The target was the bacterial putative oxidoreductase YhhX, possibly just one domain of it.

Target sequence: MLTIAYIGNGKSANRYHLPFSLKLKDKIKVKTIYSRTKTTAWKRIEGVHYTTDINDIYNDPEIQLVVVSTPSSLHFQIGKAVLEHGKNALIEKPFTETYQEAKELFDLAKSKGLLVQCYQNRRYNSDF

Starting nanobody, numbered sequentially along the chain: EVQLVESGGGLVQAGGSLRLSCVASGITLSDIQNAWYRQPPGNERDWVATIFVDAPYYADSVKGRFTVSRDNAKNTLYLQMNSLEPEDTATYYCWDVKNKIWGQGTLVTVSS

Predicted structure:
Amino acid sequence: MLTIAYIGNGKSANRYHLPFSLKLKDKIKVKTIYSRTKTTAWKRIEGVHYTTDINDIYNDPEIQLVVVSTPSSLHFQIGKAVLEHGKNALIEKPFTETYQEAKELFDLAKSKGLLVQCYQNRRYNSDF
Amino acid sequence: EVQLVESGGGLVQAGGSLRLSCVASGITLSDIQNAWYRQPPGNERDWVATIFVDAPYYADSVKGRFTVSRDNAKNTLYLQMNSLEPEDTATYYCWDVKNKIWGQGTLVTVSS
């Protein structure tokens, strides 16, 4: 069972489409959803912990993969923090603002034995 | 004793094939994520391949030539390496994400 968390706005929680979802949907548990604002998600998912404290994700050893769906200006900062806390990252397109930021994230993931990937929230990109 | 033990390395001619095995003992391999890395002589350790749940991922340099797989019944991670090139010469390590351990490595030498 792959335990995942989301860092982003509440809309992502109700409409997420993981790159792996066509092959992994019976093996995924969504545990925690972080958003910066307290407001209503589109629709709350039963059994999911909603938080405004990002450390509920970073400090939870059960969480193995974090989906980053924040505004793109935050992708590098948050992606880096996710990897630094020992978790795999999937970052919504666009991956980062610069090539050097992308290279830094890939190099960090390699050094820690972790996976970092870009994904697009469309079906034809799910083959990653 | 908890360890990962790689085997299957050796000397092979360019264009040849090798199959590496990584057997876990004292622990069960992660059913979520395992990876192969390699360290060429005098260089840093580079990512080669990851199996994530049931999906394989490859570095561009090995895509189409290498195949990663896992046999949970045998507690073993595999790397099938075809069409080997001299640039593939390295010590190959397996990595288990759940237990945060590396194997001891197995040397692959590809001669021209």

All structures and binding outcomes here were computed, and none was measured.

## Mutant 1: V53S and V97Q

In the starting nanobody, Val53 in CDR2 rested against the target's Leu24, while Val97 in CDR3 only grazed the target's Gly113. With both replaced, computed binding went down, and the start remained the running best. The mutant had no reliable bound structure. Trading hydrophobic side chains for polar ones may have weakened the contact, but the pair could not show which mutation mattered.

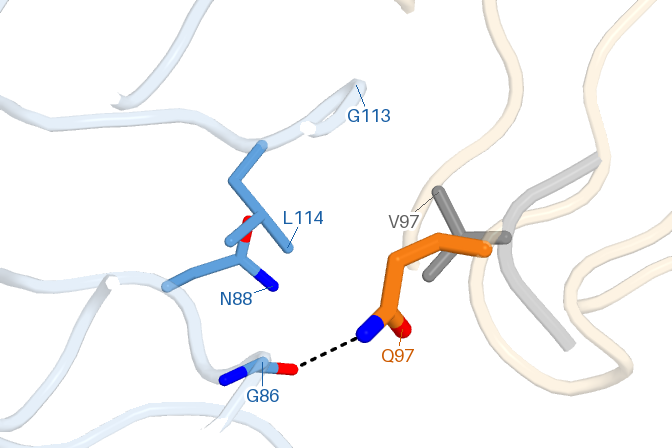
V97Q near the target's Asn88, Gly113 and Leu114, with the old side chain gray, the new one orange and target residues blue. Dashes in these pictures mark polar contacts in a single prediction; the text follows the consensus of the predictions, so the two can differ.

## Mutant 2: I32S, D54Q and Y57G

The binder's Ile32, in CDR1, lay against the target's Leu2. In CDR2, Asp54 brushed the target's Lys27 and Tyr57 leaned on its Gln117. This mutant came out behind in the prediction and could not be placed with confidence. Serine and glycine offer far less surface than isoleucine and tyrosine, so lost packing was a plausible cause.

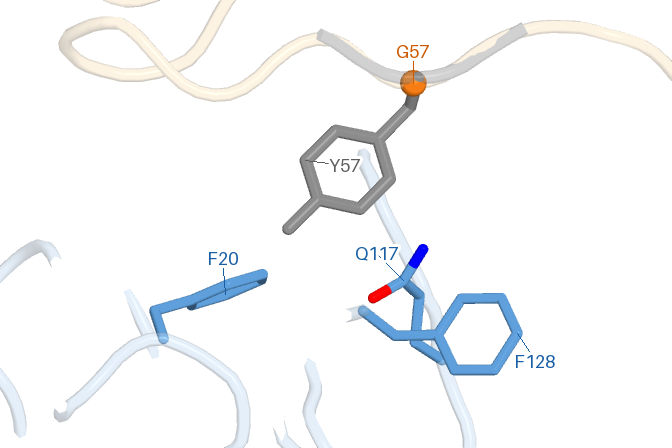
Y57G, overlaid on the earlier design's pose, with the target's Phe20, Gln117 and Phe128.

## Mutant 3: W95T

Trp95, in the binder's CDR3, covered the target's Gly113 and hydrogen-bonded to its backbone. Threonine lowered computed binding and left the binding mode uncertain. Glycine has no side chain, so a flat indole ring can lie close against it while donating a hydrogen bond. Threonine was probably too short to do either job.

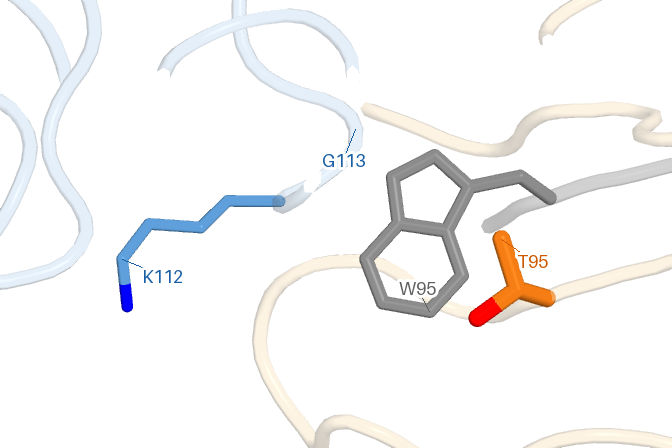
W95T beside the target's Lys112 and Gly113.

## Mutant 4: V53F and Y57F

These CDR2 mutations enlarged Val53, which touched the target's Leu24, and removed the hydroxyl from Tyr57, which touched the target's Gln117. The prediction put the mutant behind the start, without a dependable complex. A ring at 53 may have been too bulky, though its effect could not be separated from that of the missing hydroxyl.

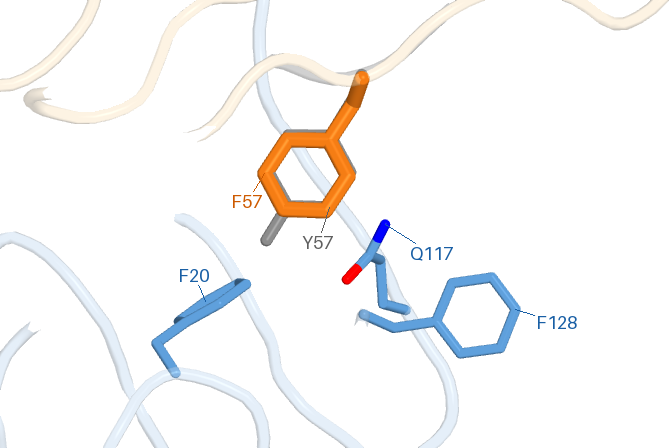
Y57F, overlaid on the earlier design's pose, near the target's Phe20, Gln117 and Phe128.

## Mutant 5: V53S

Here the binder's Val53, the neighbor of target Leu24, was changed by itself. Computed binding went down, and no trustworthy structure emerged. In this background serine alone was enough to do harm, presumably because a small polar group replaced valine's hydrophobic contact with the leucine.

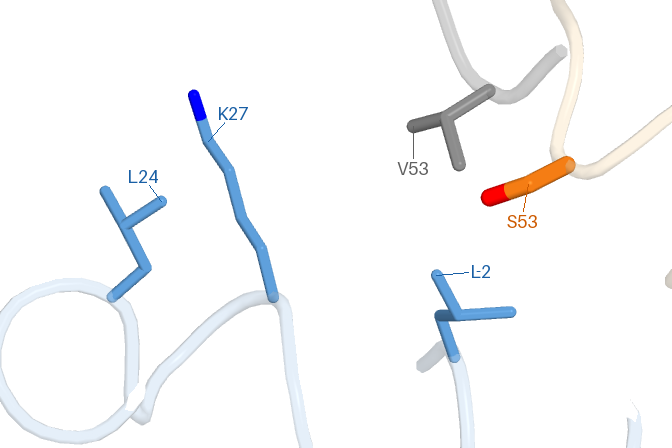
V53S with the target's Leu2, Leu24 and Lys27.

## Mutant 6: F52L

Phe52 in CDR2 sat among the target's hydrophobic Leu2, Phe20 and Leu115. With leucine there, computed binding rose sharply, and F52L joined the running best.

Leu52 kept only the contact with Leu2, and the binder's framework shifted its hold. Its Trp47 moved from the target's Lys110 to Leu115, while its Tyr37 lost both a hydrogen bond to the Lys110 backbone and contact with Gly113. The smaller side chain probably let the nanobody settle differently against the target's strands. A residue that touches more neighbors does not necessarily fit better.

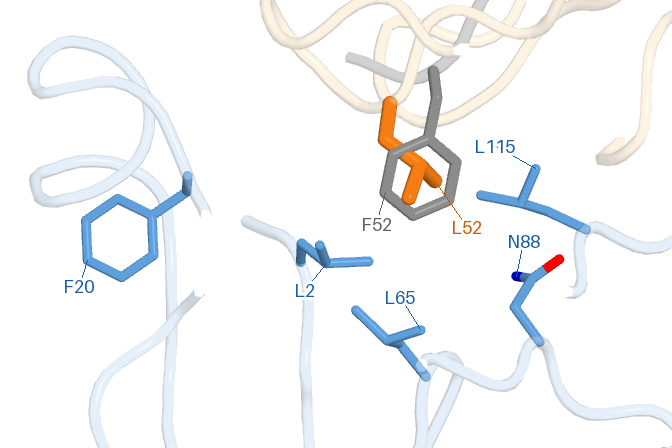
F52L among the target's Leu2, Phe20, Leu65, Asn88 and Leu115.

## Mutant 7: Y57M and Y58F

In the new running best, CDR2's Tyr57 lay across the target's Leu90, Leu115 and Gln117, and the adjacent Tyr58 just reached Gln117. The double mutant fell far behind in the prediction, with no credible placement. Flexible methionine may have been a poor substitute for a rigid ring on those leucines, although Y58F could have contributed.

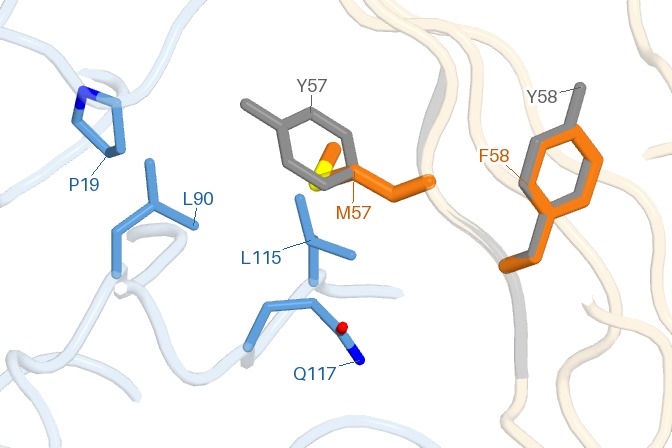
Y57M and Y58F, overlaid on the earlier design's pose, with the target's Leu90, Leu115 and Gln117.

## Mutant 8: L52T, D54Q and A55V

Within CDR2, Leu52 touched the target's Leu2, Asp54 formed a salt bridge with the target's Lys27, and Ala55 had no lasting partner. Computed binding dropped steeply, and the complex became uncertain. The mutations shortened a hydrophobic side chain, removed a charge and added a branch next to the backbone, any of which might have unsettled the loop.

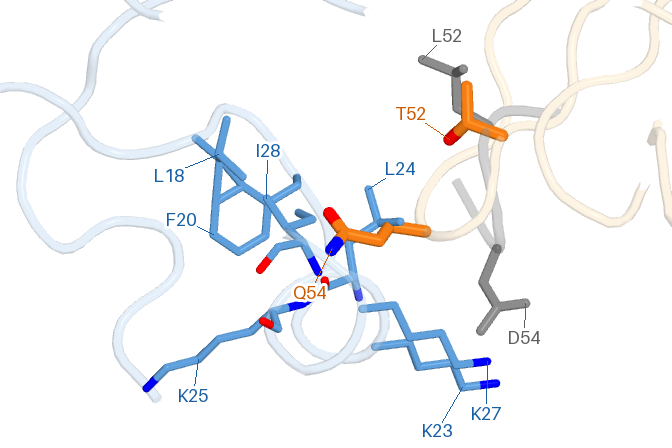
L52T and D54Q, overlaid on the earlier design's pose, near the target's Phe20, Leu24, Lys27 and Ile28.

## Mutant 9: A55F and Y58S

Neither CDR2 residue did much directly: Ala55 made no consistent contact, and Tyr58 skimmed the target's Gln117. The mutant came out well behind in the prediction and lacked a reliable bound structure. The old contacts did not explain so large a loss. Phenylalanine may have crowded the interface, or Tyr58 may have supported the nanobody's own shape.

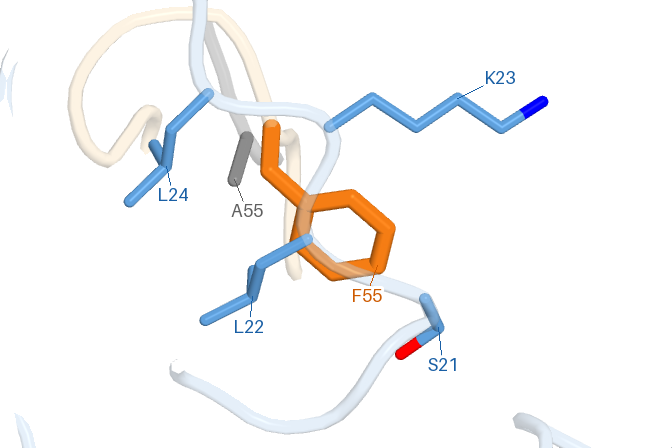
A55F near the target's Ser21, Leu22, Lys23 and Leu24.

## Mutant 10: V53S

With Leu52 beside it, the binder's Val53 now nestled against the target's Leu2 and Lys27. Serine sent computed binding far down, and no convincing complex was found. Valine's methyl groups suit both a leucine and the hydrocarbon stem of a lysine, and this background apparently had nothing to make up for their loss.

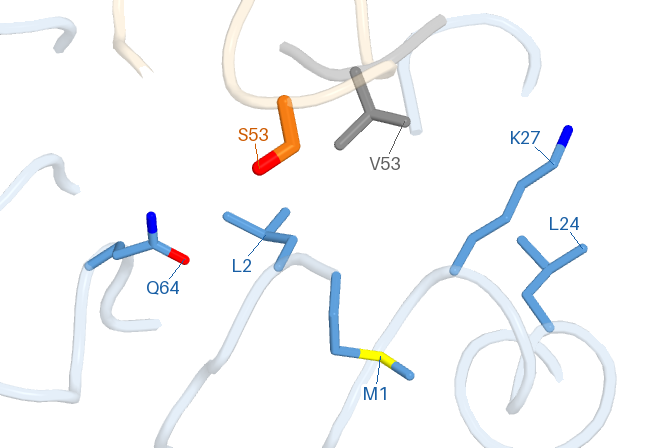
V53S with the target's Met1, Leu2, Leu24 and Lys27.

## Mutant 11: D54N and A55L

These CDR2 mutations neutralized Asp54, the salt-bridge partner of target Lys27, and lengthened Ala55, which had no regular contact. The mutant came out ahead in the prediction, and both mutations were carried forward.

Asn54 stayed against Lys27 without the charge pairing, and Leu55 reached the target's Phe128. The backbone of the binder's framework Arg45 also gained a hydrogen bond to the target's Lys110. New hydrophobic contact may have outweighed the salt bridge, since exposed ion pairs often contribute little in water, but neither mutation was tested alone.

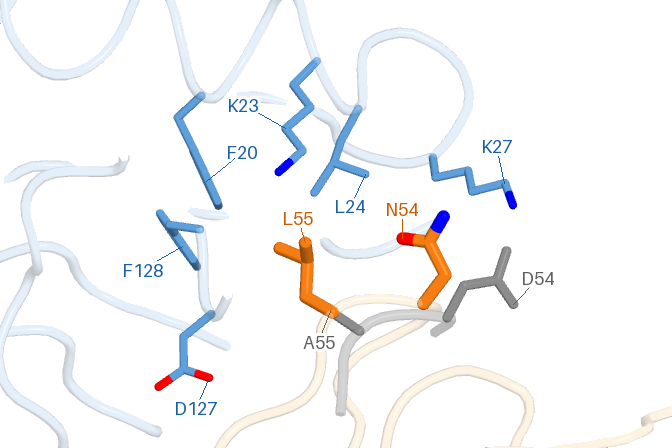
A55L and D54N near the target's Leu24, Lys27, Asp127 and Phe128.

## Mutant 12: Y57I

The binder's Tyr57 now spanned the target's Leu90, Leu115 and Phe128. Isoleucine caused a large fall in computed binding, with no dependable placement. Being hydrophobic was evidently not enough here. This patch seemed to need the reach and flat face of an aromatic ring, consistent with the earlier glycine and methionine mutants.

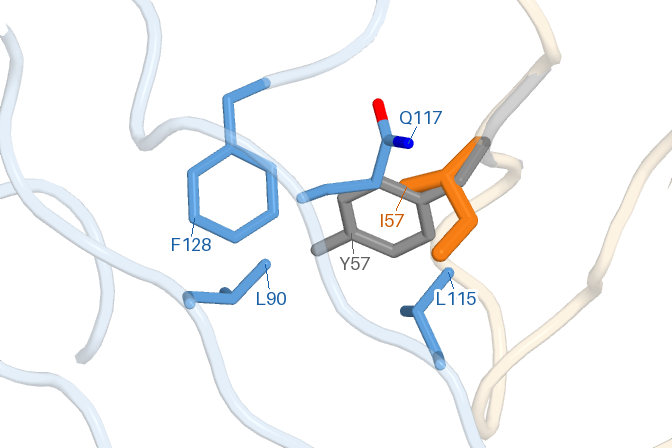
Y57I, overlaid on the earlier design's pose, with the target's Leu90, Leu115, Gln117 and Phe128.

## Mutant 13: N54F and Y58P

In CDR2, Asn54 rested on the target's Lys27 and Tyr58 lightly touched its Gln117. The prediction placed this mutant far behind the running best. Yet Phe54 still met Lys27, and the Pro58 backbone hydrogen-bonded to Gln117, so the contacts did not account for the drop. Proline, which restricts the backbone and lacks an amide hydrogen, may have strained the binder.

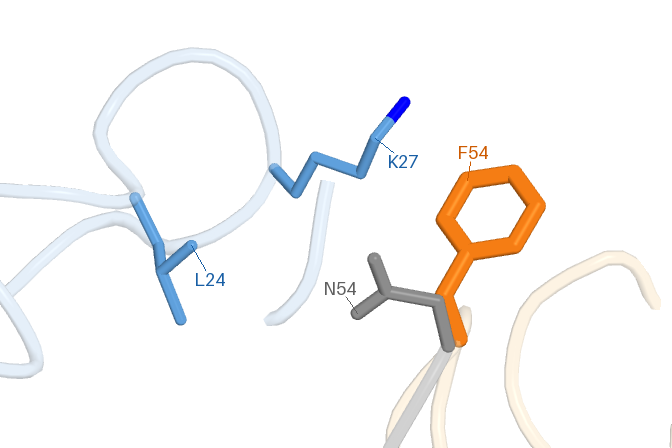
N54F beside the target's Leu24 and Lys27.

## Mutant 14: L52M, V53L and P56L

Leu52 of CDR2 contacted the target's Leu2 and Leu115, Val53 contacted its Leu2 and Lys27, and Pro56 had no stable partner. Computed binding went down heavily.

Met52 additionally reached the target's Leu65 and Asn88, Leu53 added Ile28 and Phe128, and Leu56 found nothing lasting. The framework, however, lost the Arg45 hydrogen bond to target Lys110 and the Trp47 contact with target Gln117. A bulkier CDR2 may have tilted the framework away, or removing proline may have loosened the loop.

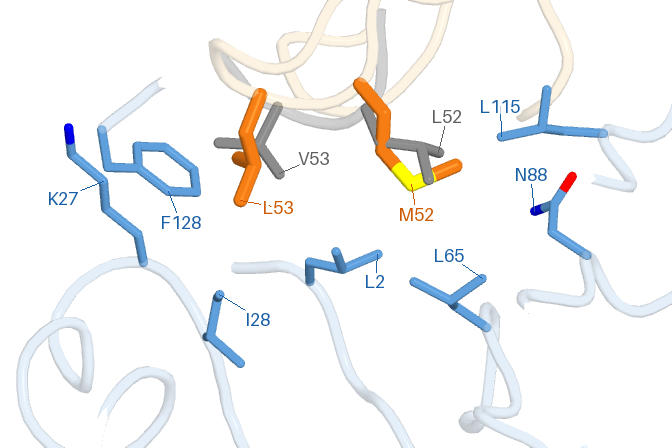
L52M and V53L among the target's Leu2, Lys27, Ile28, Leu65, Asn88, Leu115 and Phe128.

## Mutant 15: V53S

The binder's Val53, still against the target's Leu2 and Lys27, was changed alone in the background carrying Asn54 and Leu55. The mutant came out behind in the prediction. Ser53 only grazed the target's Met1 and Leu2, while the binder's Ile32 lost Met1 and its Tyr57 lost Leu90. Serine seemed to give up packing without gaining a hydrogen bond in return.

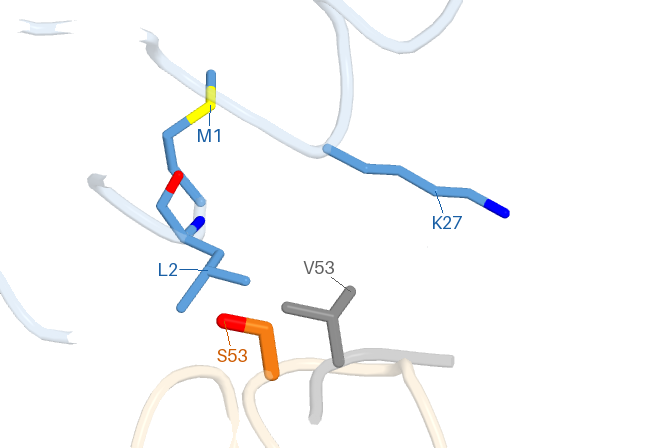
V53S with the target's Met1, Leu2 and Lys27.

## Mutant 16: V53S, Y57F and V97Q

In CDR2, Val53 touched the target's Leu2 and Lys27, and Tyr57 covered its Leu90, Leu115 and Phe128. CDR3's Val97 barely reached the target's Gly113. Computed binding went up, and all three mutations entered the running best.

Ser53 now hydrogen-bonded to the backbone of target Met1 while touching Leu2. Phe57 kept the tyrosine's partners, and Gln97 hydrogen-bonded to the backbone of target Lys112. Elsewhere, the binder's Gln33 gained a hydrogen bond to the Gly113 backbone, its Leu52 reached Asn88, and its Leu55 moved from Phe128 to Leu2. The binder's Ile32 lost Met1, and its Asp46 lost a salt bridge with Lys110.

Because V53S alone had hurt in this background, the turnaround required Y57F, V97Q or both. They may have seated the binder so that serine could find a hydrogen-bond partner. All three had appeared in earlier losing mutants, so their value apparently depended on context.

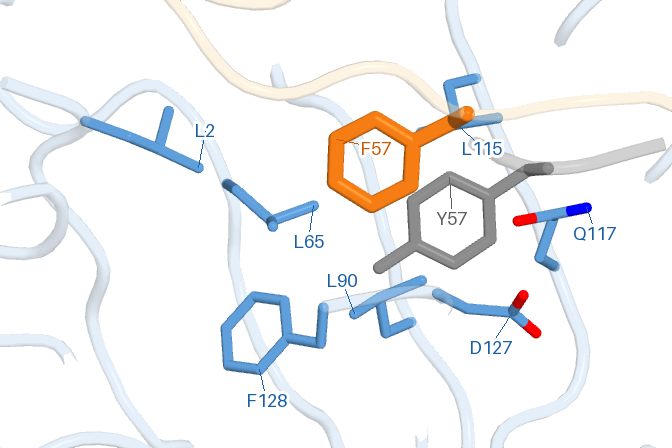
Y57F with the target's Leu90, Leu115, Gln117 and Phe128.

## Mutant 17: L52H, N54R and L55I

In CDR2, Leu52 now fitted against the target's Leu2, Leu65 and Asn88, and Leu55 against its Leu2, Lys27 and Ile28. Asn54 had no persistent contact. This mutant finished far behind in the prediction.

His52 retained only Leu2, and Arg54 brushed the target's Asp26 and Lys27. Ile55 kept the leucine's partners, and the binder's Ser53 gained contact with Met1. A polar ring in a largely hydrophobic site was a likely culprit, though a positive charge near Lys27 could also have hurt.

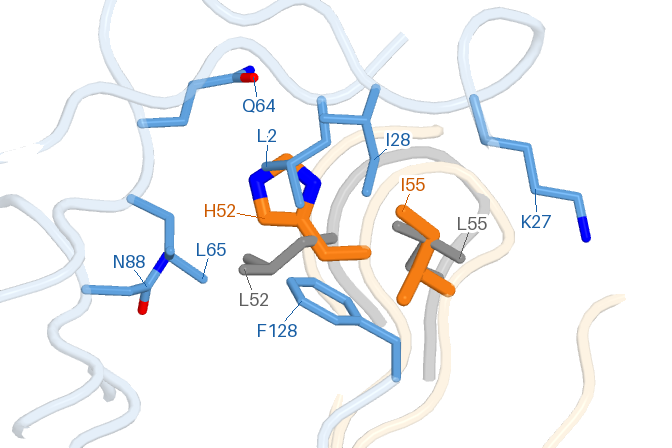
L55I and L52H among the target's Leu2, Lys27, Ile28, Leu65 and Asn88.

## Mutant 18: L52F, L55M and F57T

These mutations replaced CDR2's hydrophobic core: Leu52 on the target's Leu2, Leu65 and Asn88, Leu55 on its Leu2, Lys27 and Ile28, and Phe57 on its Leu90, Leu115 and Phe128. Computed binding plunged, and no reliable complex remained. Restoring phenylalanine at 52 and removing the ring at 57 both ran against earlier results, but their shares could not be separated from that of L55M.

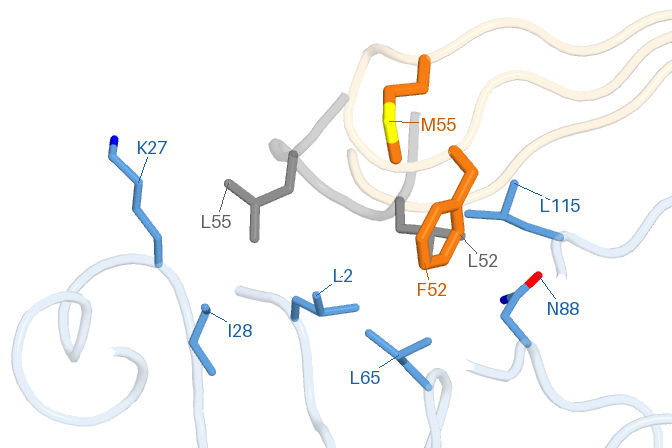
L52F and L55M near the target's Leu2, Lys27, Ile28, Leu65, Asn88 and Leu115.

## What the predictions favored

Mutant 16 was the best overall. It carried F52L, V53S, D54N, A55L, Y57F and V97Q, and came out far ahead of the start in the prediction, with a confidently modeled interface.

Final sequence: EVQLVESGGGLVQAGGSLRLSCVASGITLSDIQNAWYRQPPGNERDWVATILSNLPFYADSVKGRFTVSRDNAKNTLYLQMNSLEPEDTATYYCWDQKNKIWGQGTLVTVSS

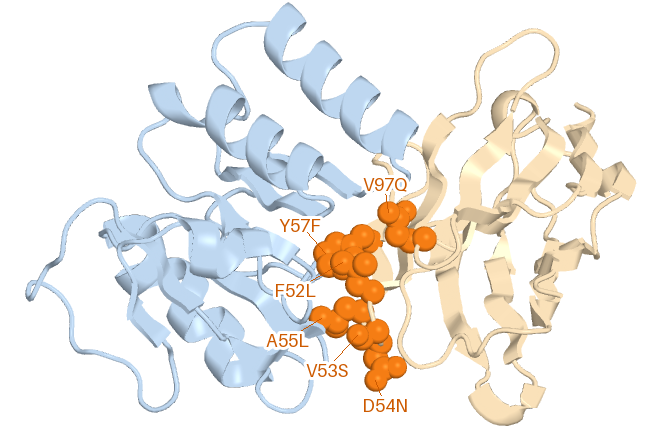
The whole final complex, with the target pale blue, the binder pale orange and side chains that differ from the start as orange spheres.

The predictions favored a binder that covered the target's hydrophobic strand residues with well-sized side chains. Leucine at binder position 52 suited Leu2 and Leu65, leucine at 55 suited Leu2 and Ile28, and an aromatic ring at 57 suited Leu90, Leu115 and Phe128. The framework's Trp47 extended this cover over Leu115 and Gln117.

Around that core, they favored hydrogen bonds to the target's backbone: Trp95 and Gln33 to Gly113, Gln97 to Lys112, and Ser53 to Met1. The binder's Gln33 also bonded to Asn88, and its Arg45 and Tyr58 backbones to Lys110 and Gln117 respectively. Framework Glu44 and Lys63 formed salt bridges with the target's Lys110 and Asp127, though their importance went untested.

The clearest things to avoid, by these predictions, were phenylalanine at 52, a non-aromatic residue at 57, threonine in place of Trp95, and serine at 53 without its accompanying mutations. Polar residues at 52, large ones at 53 or 54, and replacements for Tyr58 also fared poorly, although only in combinations.